# Reading an antibody interface with an Ancylobacter DUF1488 protein

The starting design was an antibody Fv modelled against a DUF1488 domain-containing protein from Ancylobacter. Residues are numbered sequentially along each chain.

Target: MTLHHSAKPPEDINDRKAIRFFFRGDEDIVECLVGWDALERLENSPLDSRADRMARFEQHRLLIEAAALRKMEKASTDERPLTLDAQDVLEGPVA

Starting design: VH: QVQLVQSGAEVKKPGSSVKVSCKASGGTLSNSIIHWVRQAPGQGLEWIGRIEADFGETDYNQKFKGRATITADKSTSTAYMELSSLRSEDTAVYYCARLSRSRTGSGYYWGQGTLVTVSS VL: QIQLTQSPSSLSASVGDRVTITCSASSSINAVYWYQQKPGKAPKAWIYYTSNLESGVPSRFSGSGSGTDYTLTISSLQPEDFATYYCQQAYGGTLTFGGGTKVEIK

The Fv straddled the target's Asn44–Ser49 loop and its flanking helices. The light chain faced target Asp37 through Pro46, heavy-chain Ile33 and Leu99 rested on the loop, and heavy-chain CDR-H2 formed salt bridges with target Lys17, Arg50 and Arg53.

All structures and binding changes here were computed, not measured. Each mutant was compared with the template, the best design up to that point.

## Light-chain Tyr49Asn

Light-chain Tyr49, in CDR-L2, lay against target Glu40, Asn44, Ser45 and Pro46. With Tyr49Asn included, the binder was predicted to fall far short of the template. The mutant could not be placed reliably, but asparagine was probably too small to cover this patch. Tyrosine stayed.

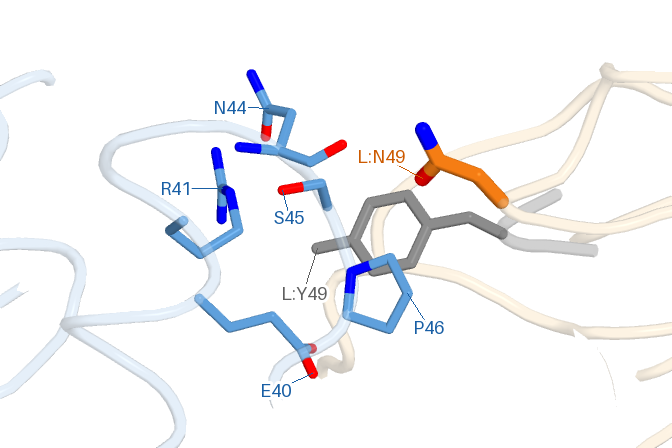
Light-chain Tyr49Asn overlaid on the template's pose near target Glu40, Arg41 and Asn44–Pro46, with the old side chain gray, the new orange and target residues blue. Dashes in these pictures mark polar contacts in a single prediction; the discussion ignores those that don't recur across predictions.

## Light-chain Gly92Glu

Light-chain Gly92, in CDR-L3, hydrogen-bonded through its backbone to target Asp37. For Gly92Glu, predicted binding was much lower, and glycine was kept. No dependable structure emerged. A side chain may have crowded this close approach, with repulsion from target Asp37 adding to the cost.

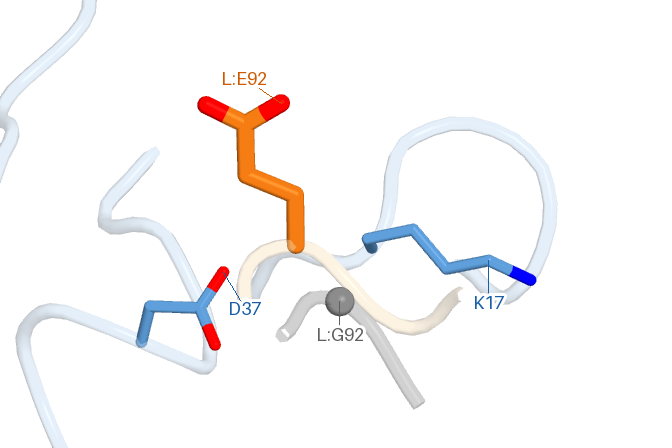
Light-chain Gly92Glu overlaid on the template's pose, with target Lys17 and Asp37.

## Light-chain Tyr49Arg

Arginine replaced the light-chain tyrosine covering target Glu40 and Asn44–Pro46. The Tyr49Arg mutant's computed affinity sank below the template's, so it was dropped. Its contacts were uncertain. Arginine's length and charge might suit target Glu40 better than asparagine did, while still lacking the ring's broad packing face.

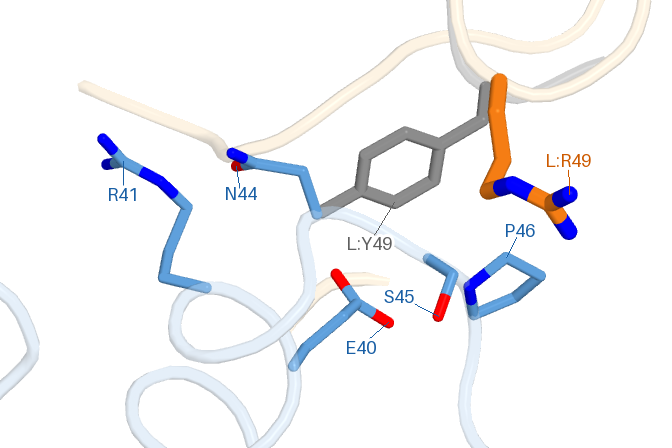
Light-chain Tyr49Arg overlaid on the template's pose, with target Glu40, Arg41 and Asn44–Pro46.

## Light-chain Asn30Asp

Light-chain Asn30, in CDR-L1, hydrogen-bonded to target Glu40 and the Asp37 backbone, and leaned on Arg41. As long as it carried Asn30Asp, the binder was expected to underperform the template badly, so asparagine remained. The geometry was unresolved, but aspartate would remove a hydrogen-bond donor and put negative charge beside two acids.

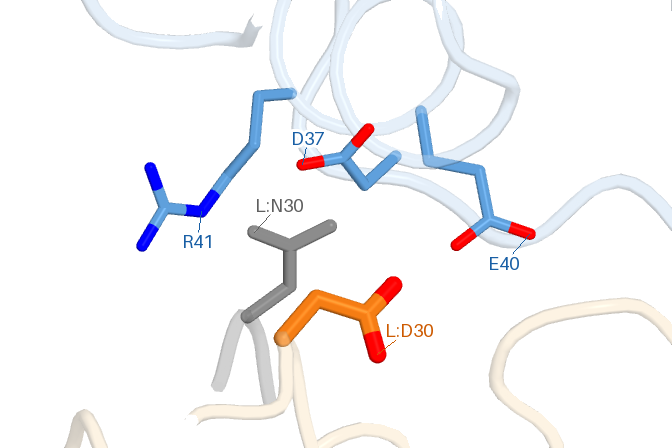
Light-chain Asn30Asp with target Asp37, Glu40 and Arg41.

## Light-chain Tyr33Ala/Tyr49Phe

Light-chain Tyr33, in CDR-L1, grazed target Pro46, part of the patch under light-chain Tyr49. For Tyr33Ala/Tyr49Phe, modelled binding was much lower, and both tyrosines stayed. There was no trustworthy pose, and the cost could have come from the lost ring, the lost hydroxyl or both.

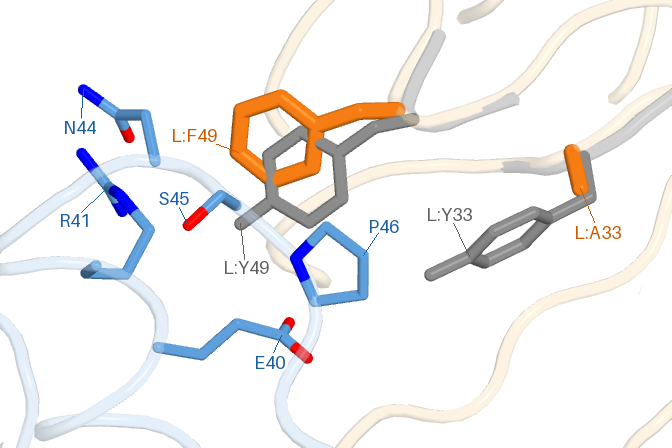
Light-chain Tyr33Ala/Tyr49Phe overlaid on the template's pose, with target Glu40, Arg41 and Asn44–Pro46.

## Light-chain Asn30His

Histidine replaced the light-chain amide that bridged target Asp37 and Glu40. The Asn30His mutant's predicted affinity fell far below the template's, and it was set aside. Its placement was unclear. Histidine can donate hydrogen bonds, but its ring probably could not reproduce the amide's geometry.

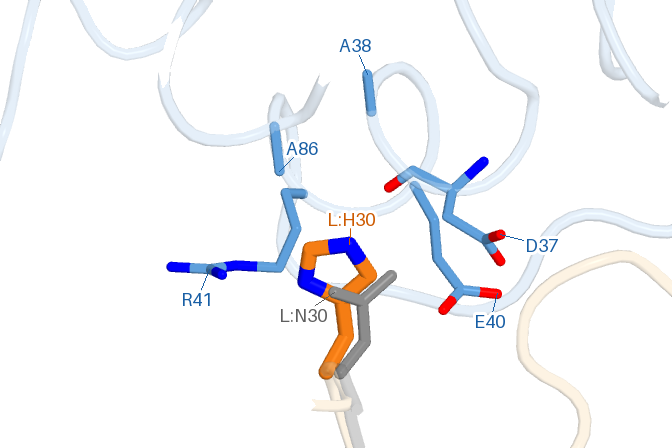
Light-chain Asn30His overlaid on the template's pose, with target Asp37, Glu40 and Arg41.

## Heavy-chain Asn31Ser/light-chain Gly92Thr

Heavy-chain Asn31, in CDR-H1, brushed target Asp48, Ser49 and Ala51, while the light-chain Gly92 backbone bonded to target Asp37. With Asn31Ser/Gly92Thr included, the binder was predicted to underperform the template, and neither mutation was retained. The new contacts could not be established. Threonine may have crowded the glycine's site, as suggested for glutamate, but its effect was not isolated.

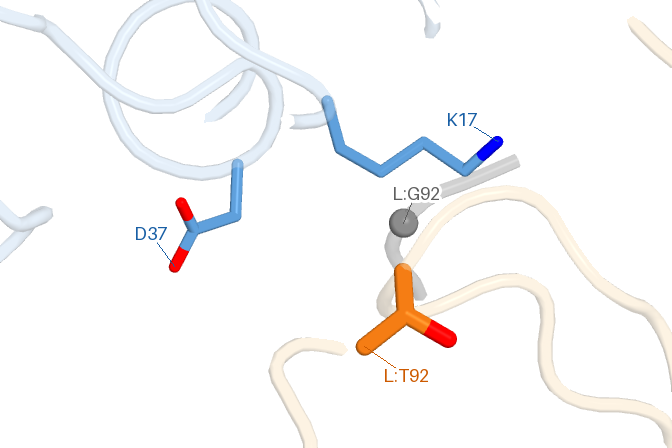
Light-chain Gly92Thr with target Lys17 and Asp37.

## Light-chain Asn30Lys/Tyr33Met

Light-chain Asn30 engaged target Asp37, Glu40 and Arg41, and light-chain Tyr33 just reached target Pro46. For Asn30Lys/Tyr33Met, computed binding was much lower, leaving the template unchanged. No reliable arrangement was found. Lysine complemented the nearby acids in charge but may have been too long, and methionine could also have contributed.

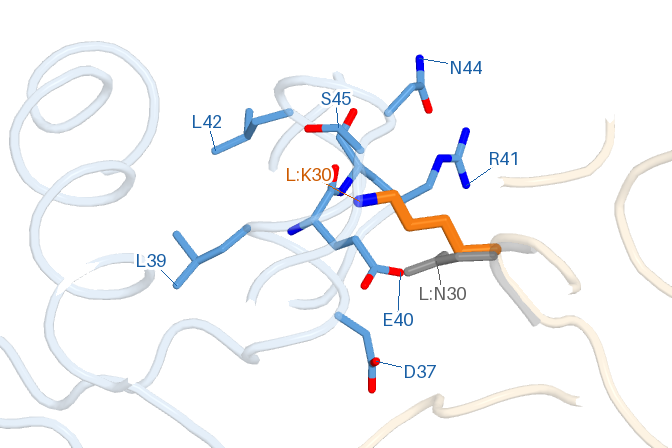
Light-chain Asn30Lys overlaid on the template's pose, with target Asp37, Glu40, Arg41 and their neighbours.

## Light-chain Asn30Tyr

A large aromatic side chain replaced light-chain Asn30 against target Asp37, Glu40 and Arg41. The Asn30Tyr mutant's expected affinity dropped far below the template's, and it was discarded. Its pose was doubtful, but tyrosine's hydroxyl would probably lie too far out to restore the hydrogen bonds.

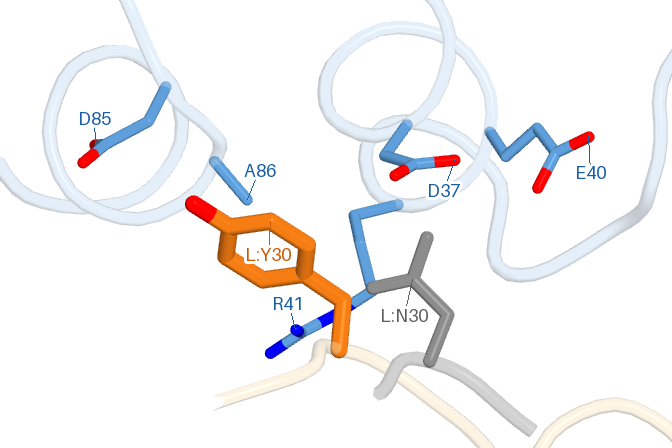
Light-chain Asn30Tyr with target Asp37, Glu40, Arg41, Asp85 and Ala86.

## Light-chain Asn30Val

Valine put a compact, nonpolar group where light-chain Asn30 bonded to target Asp37 and Glu40. With Asn30Val present, the binder was predicted to trail the template by a wide margin, so asparagine stayed. Although the structure was uncertain, valine's side chain cannot hydrogen-bond, suggesting that similar size was not enough.

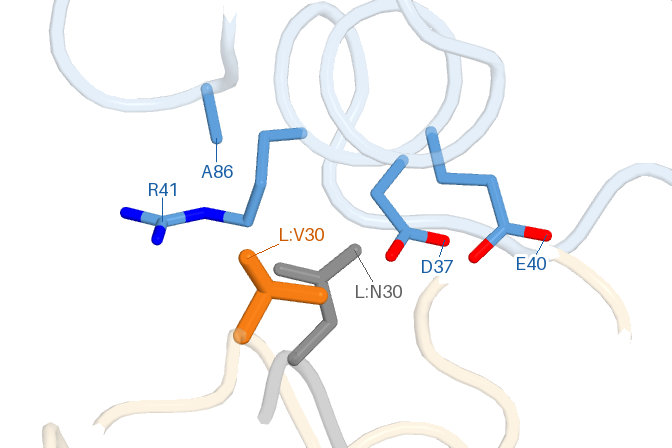
Light-chain Asn30Val with target Asp37, Glu40, Arg41 and Ala86.

## Light-chain Tyr91Ala

Light-chain Tyr91, in CDR-L3, pressed against target Asp37. For Tyr91Ala, predicted binding was higher, and this mutant became the template. Alanine made only glancing contact with target Asp37, so added contacts did not explain the gain. Removing the ring may have eased crowding or left the carboxylate better exposed to water.

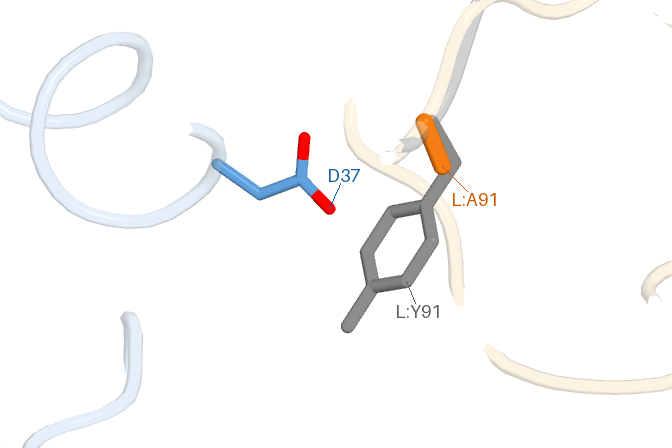
Light-chain Tyr91Ala with target Asp37.

## Heavy-chain Phe55Asp/Gly105Ser

Heavy-chain Phe55, in CDR-H2, lay against target Arg50, while heavy-chain Gly105, in CDR-H3, had no consistent target contact. The Phe55Asp/Gly105Ser mutant's computed affinity rose above the template's, and both mutations were carried forward.

The aspartate formed a salt bridge with target Arg50, whereas the serine found no steady partner. Nearby, heavy-chain Glu52 shifted its packing from target Ser49 to Arg50. Heavy-chain Ser106 also gained packing against target Pro46, as did light-chain Asn30 against target Glu40. Charge pairing was a plausible explanation, but neither mutation was tested alone.

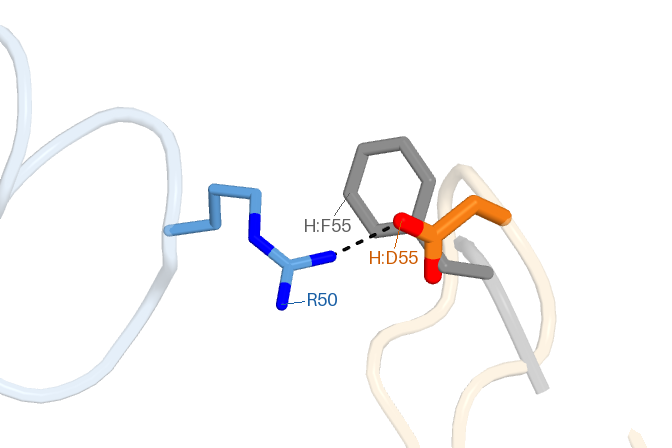
Heavy-chain Phe55Asp with target Arg50.

## Heavy-chain Ile33Ala

In the template, heavy-chain Ile33 of CDR-H1 sat against target Asp48 and Ser49. With Ile33Ala included, the binder was predicted to outbind the template by a wide margin, and it became the new template.

Alanine still touched both residues. Heavy-chain His35, Glu52 and Leu99 gained packing against target Asp48, Ser49 and Leu47, respectively, and a close approach between the like charges of heavy-chain Arg50 and target Arg53 disappeared. The packing recently gained by heavy-chain Ser106 and light-chain Asn30 was lost. The smaller side chain probably let the target loop settle more snugly against the heavy chain.

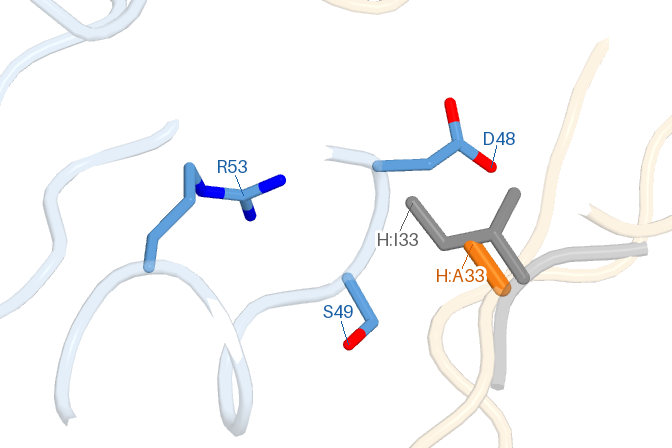
Heavy-chain Ile33Ala with target Asp48, Ser49 and Arg53.

## Heavy-chain Glu52Thr

Heavy-chain Glu52, in CDR-H2, touched target Ser49 and Arg50, hydrogen-bonded to the latter's backbone and formed a salt bridge with target Arg53. For Glu52Thr, modelled binding was much lower, so glutamate was kept.

Threonine only skimmed target Asp48. Heavy-chain Ala33 gained a backbone hydrogen bond to that residue but lost its packing, and heavy-chain Asn31 no longer rested on target Ala51. A short, neutral side chain apparently could not replace glutamate's reach and charge.

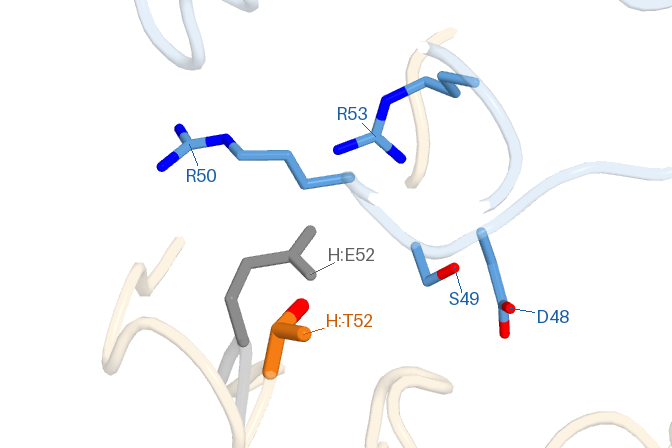
Heavy-chain Glu52Thr with target Asp48, Ser49, Arg50 and Arg53.

## Heavy-chain Asn31Ser/Leu99Arg

Heavy-chain Asn31 touched target Ala51 and bonded through its backbone to target Ser49. Heavy-chain Leu99, in CDR-H3, lay along target Pro46, Leu47 and Asp48. The Asn31Ser/Leu99Arg mutant's predicted affinity sank below the template's, and it was not adopted.

Serine kept the backbone bond but lost target Ala51. Arginine kept target Pro46 and Asp48 and gained a salt bridge to Asp52, but lost Leu47. The charge pair may not have repaid the lost packing, though the two mutations' effects could not be separated.

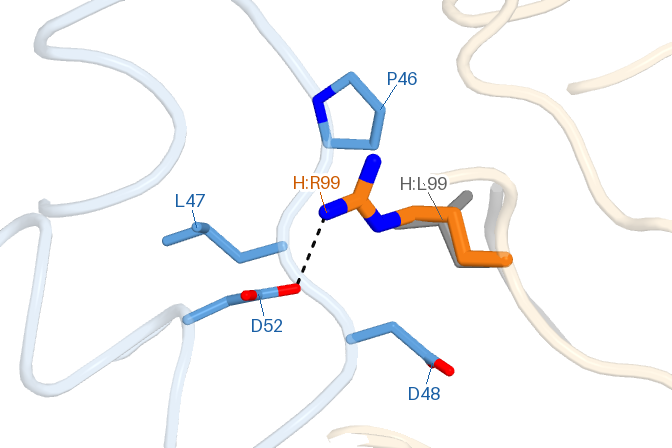
Heavy-chain Leu99Arg with target Pro46, Leu47, Asp48 and Asp52.

## The resulting design

The best design combined light-chain Tyr91Ala with heavy-chain Ile33Ala/Phe55Asp/Gly105Ser. It was predicted to bind far better than the start, through a confidently modelled interface.

Final design: VH: QVQLVQSGAEVKKPGSSVKVSCKASGGTLSNSAIHWVRQAPGQGLEWIGRIEADDGETDYNQKFKGRATITADKSTSTAYMELSSLRSEDTAVYYCARLSRSRTSSGYYWGQGTLVTVSS VL: QIQLTQSPSSLSASVGDRVTITCSASSSINAVYWYQQKPGKAPKAWIYYTSNLESGVPSRFSGSGSGTDYTLTISSLQPEDFATYYCQQAAGGTLTFGGGTKVEIK

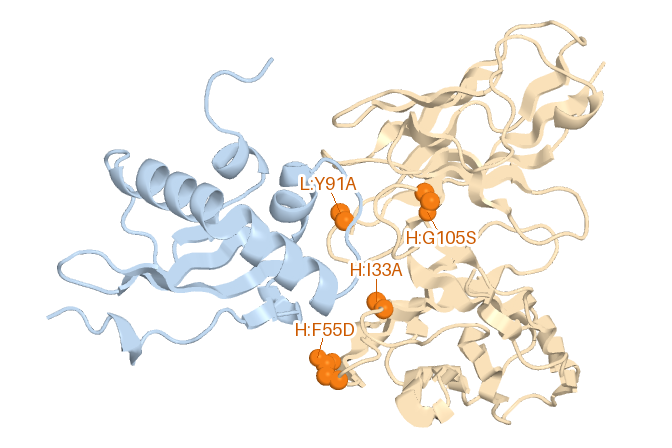
The final complex, with the target pale blue, the binder pale orange and side chains differing from the start as orange spheres.

## What this target wants from a binder

The predictions favored acidic CDR-H2 side chains facing the target's basic residues: heavy-chain Glu52 for target Arg53, heavy-chain Asp55 and Glu57 for target Arg50, and heavy-chain Asp59 for target Lys17. Along the target loop, they favored a small residue at heavy-chain position 33 and, less certainly, nonpolar leucine at 99, with heavy-chain His35 and Tyr108 hydrogen-bonding to target Asp48.

On the light chain, they favored asparagine's compact amide at 30, tyrosine at 49, alanine over tyrosine at 91, and glycine at 92. Light-chain Tyr33 packed against target Pro46 but was never varied alone. The predictions argued against disturbing the hydrogen bonds of light-chain Asn30 or heavy-chain Glu52, crowding target Asp37 or Asp48, and trading the packing around target Pro46 for charge.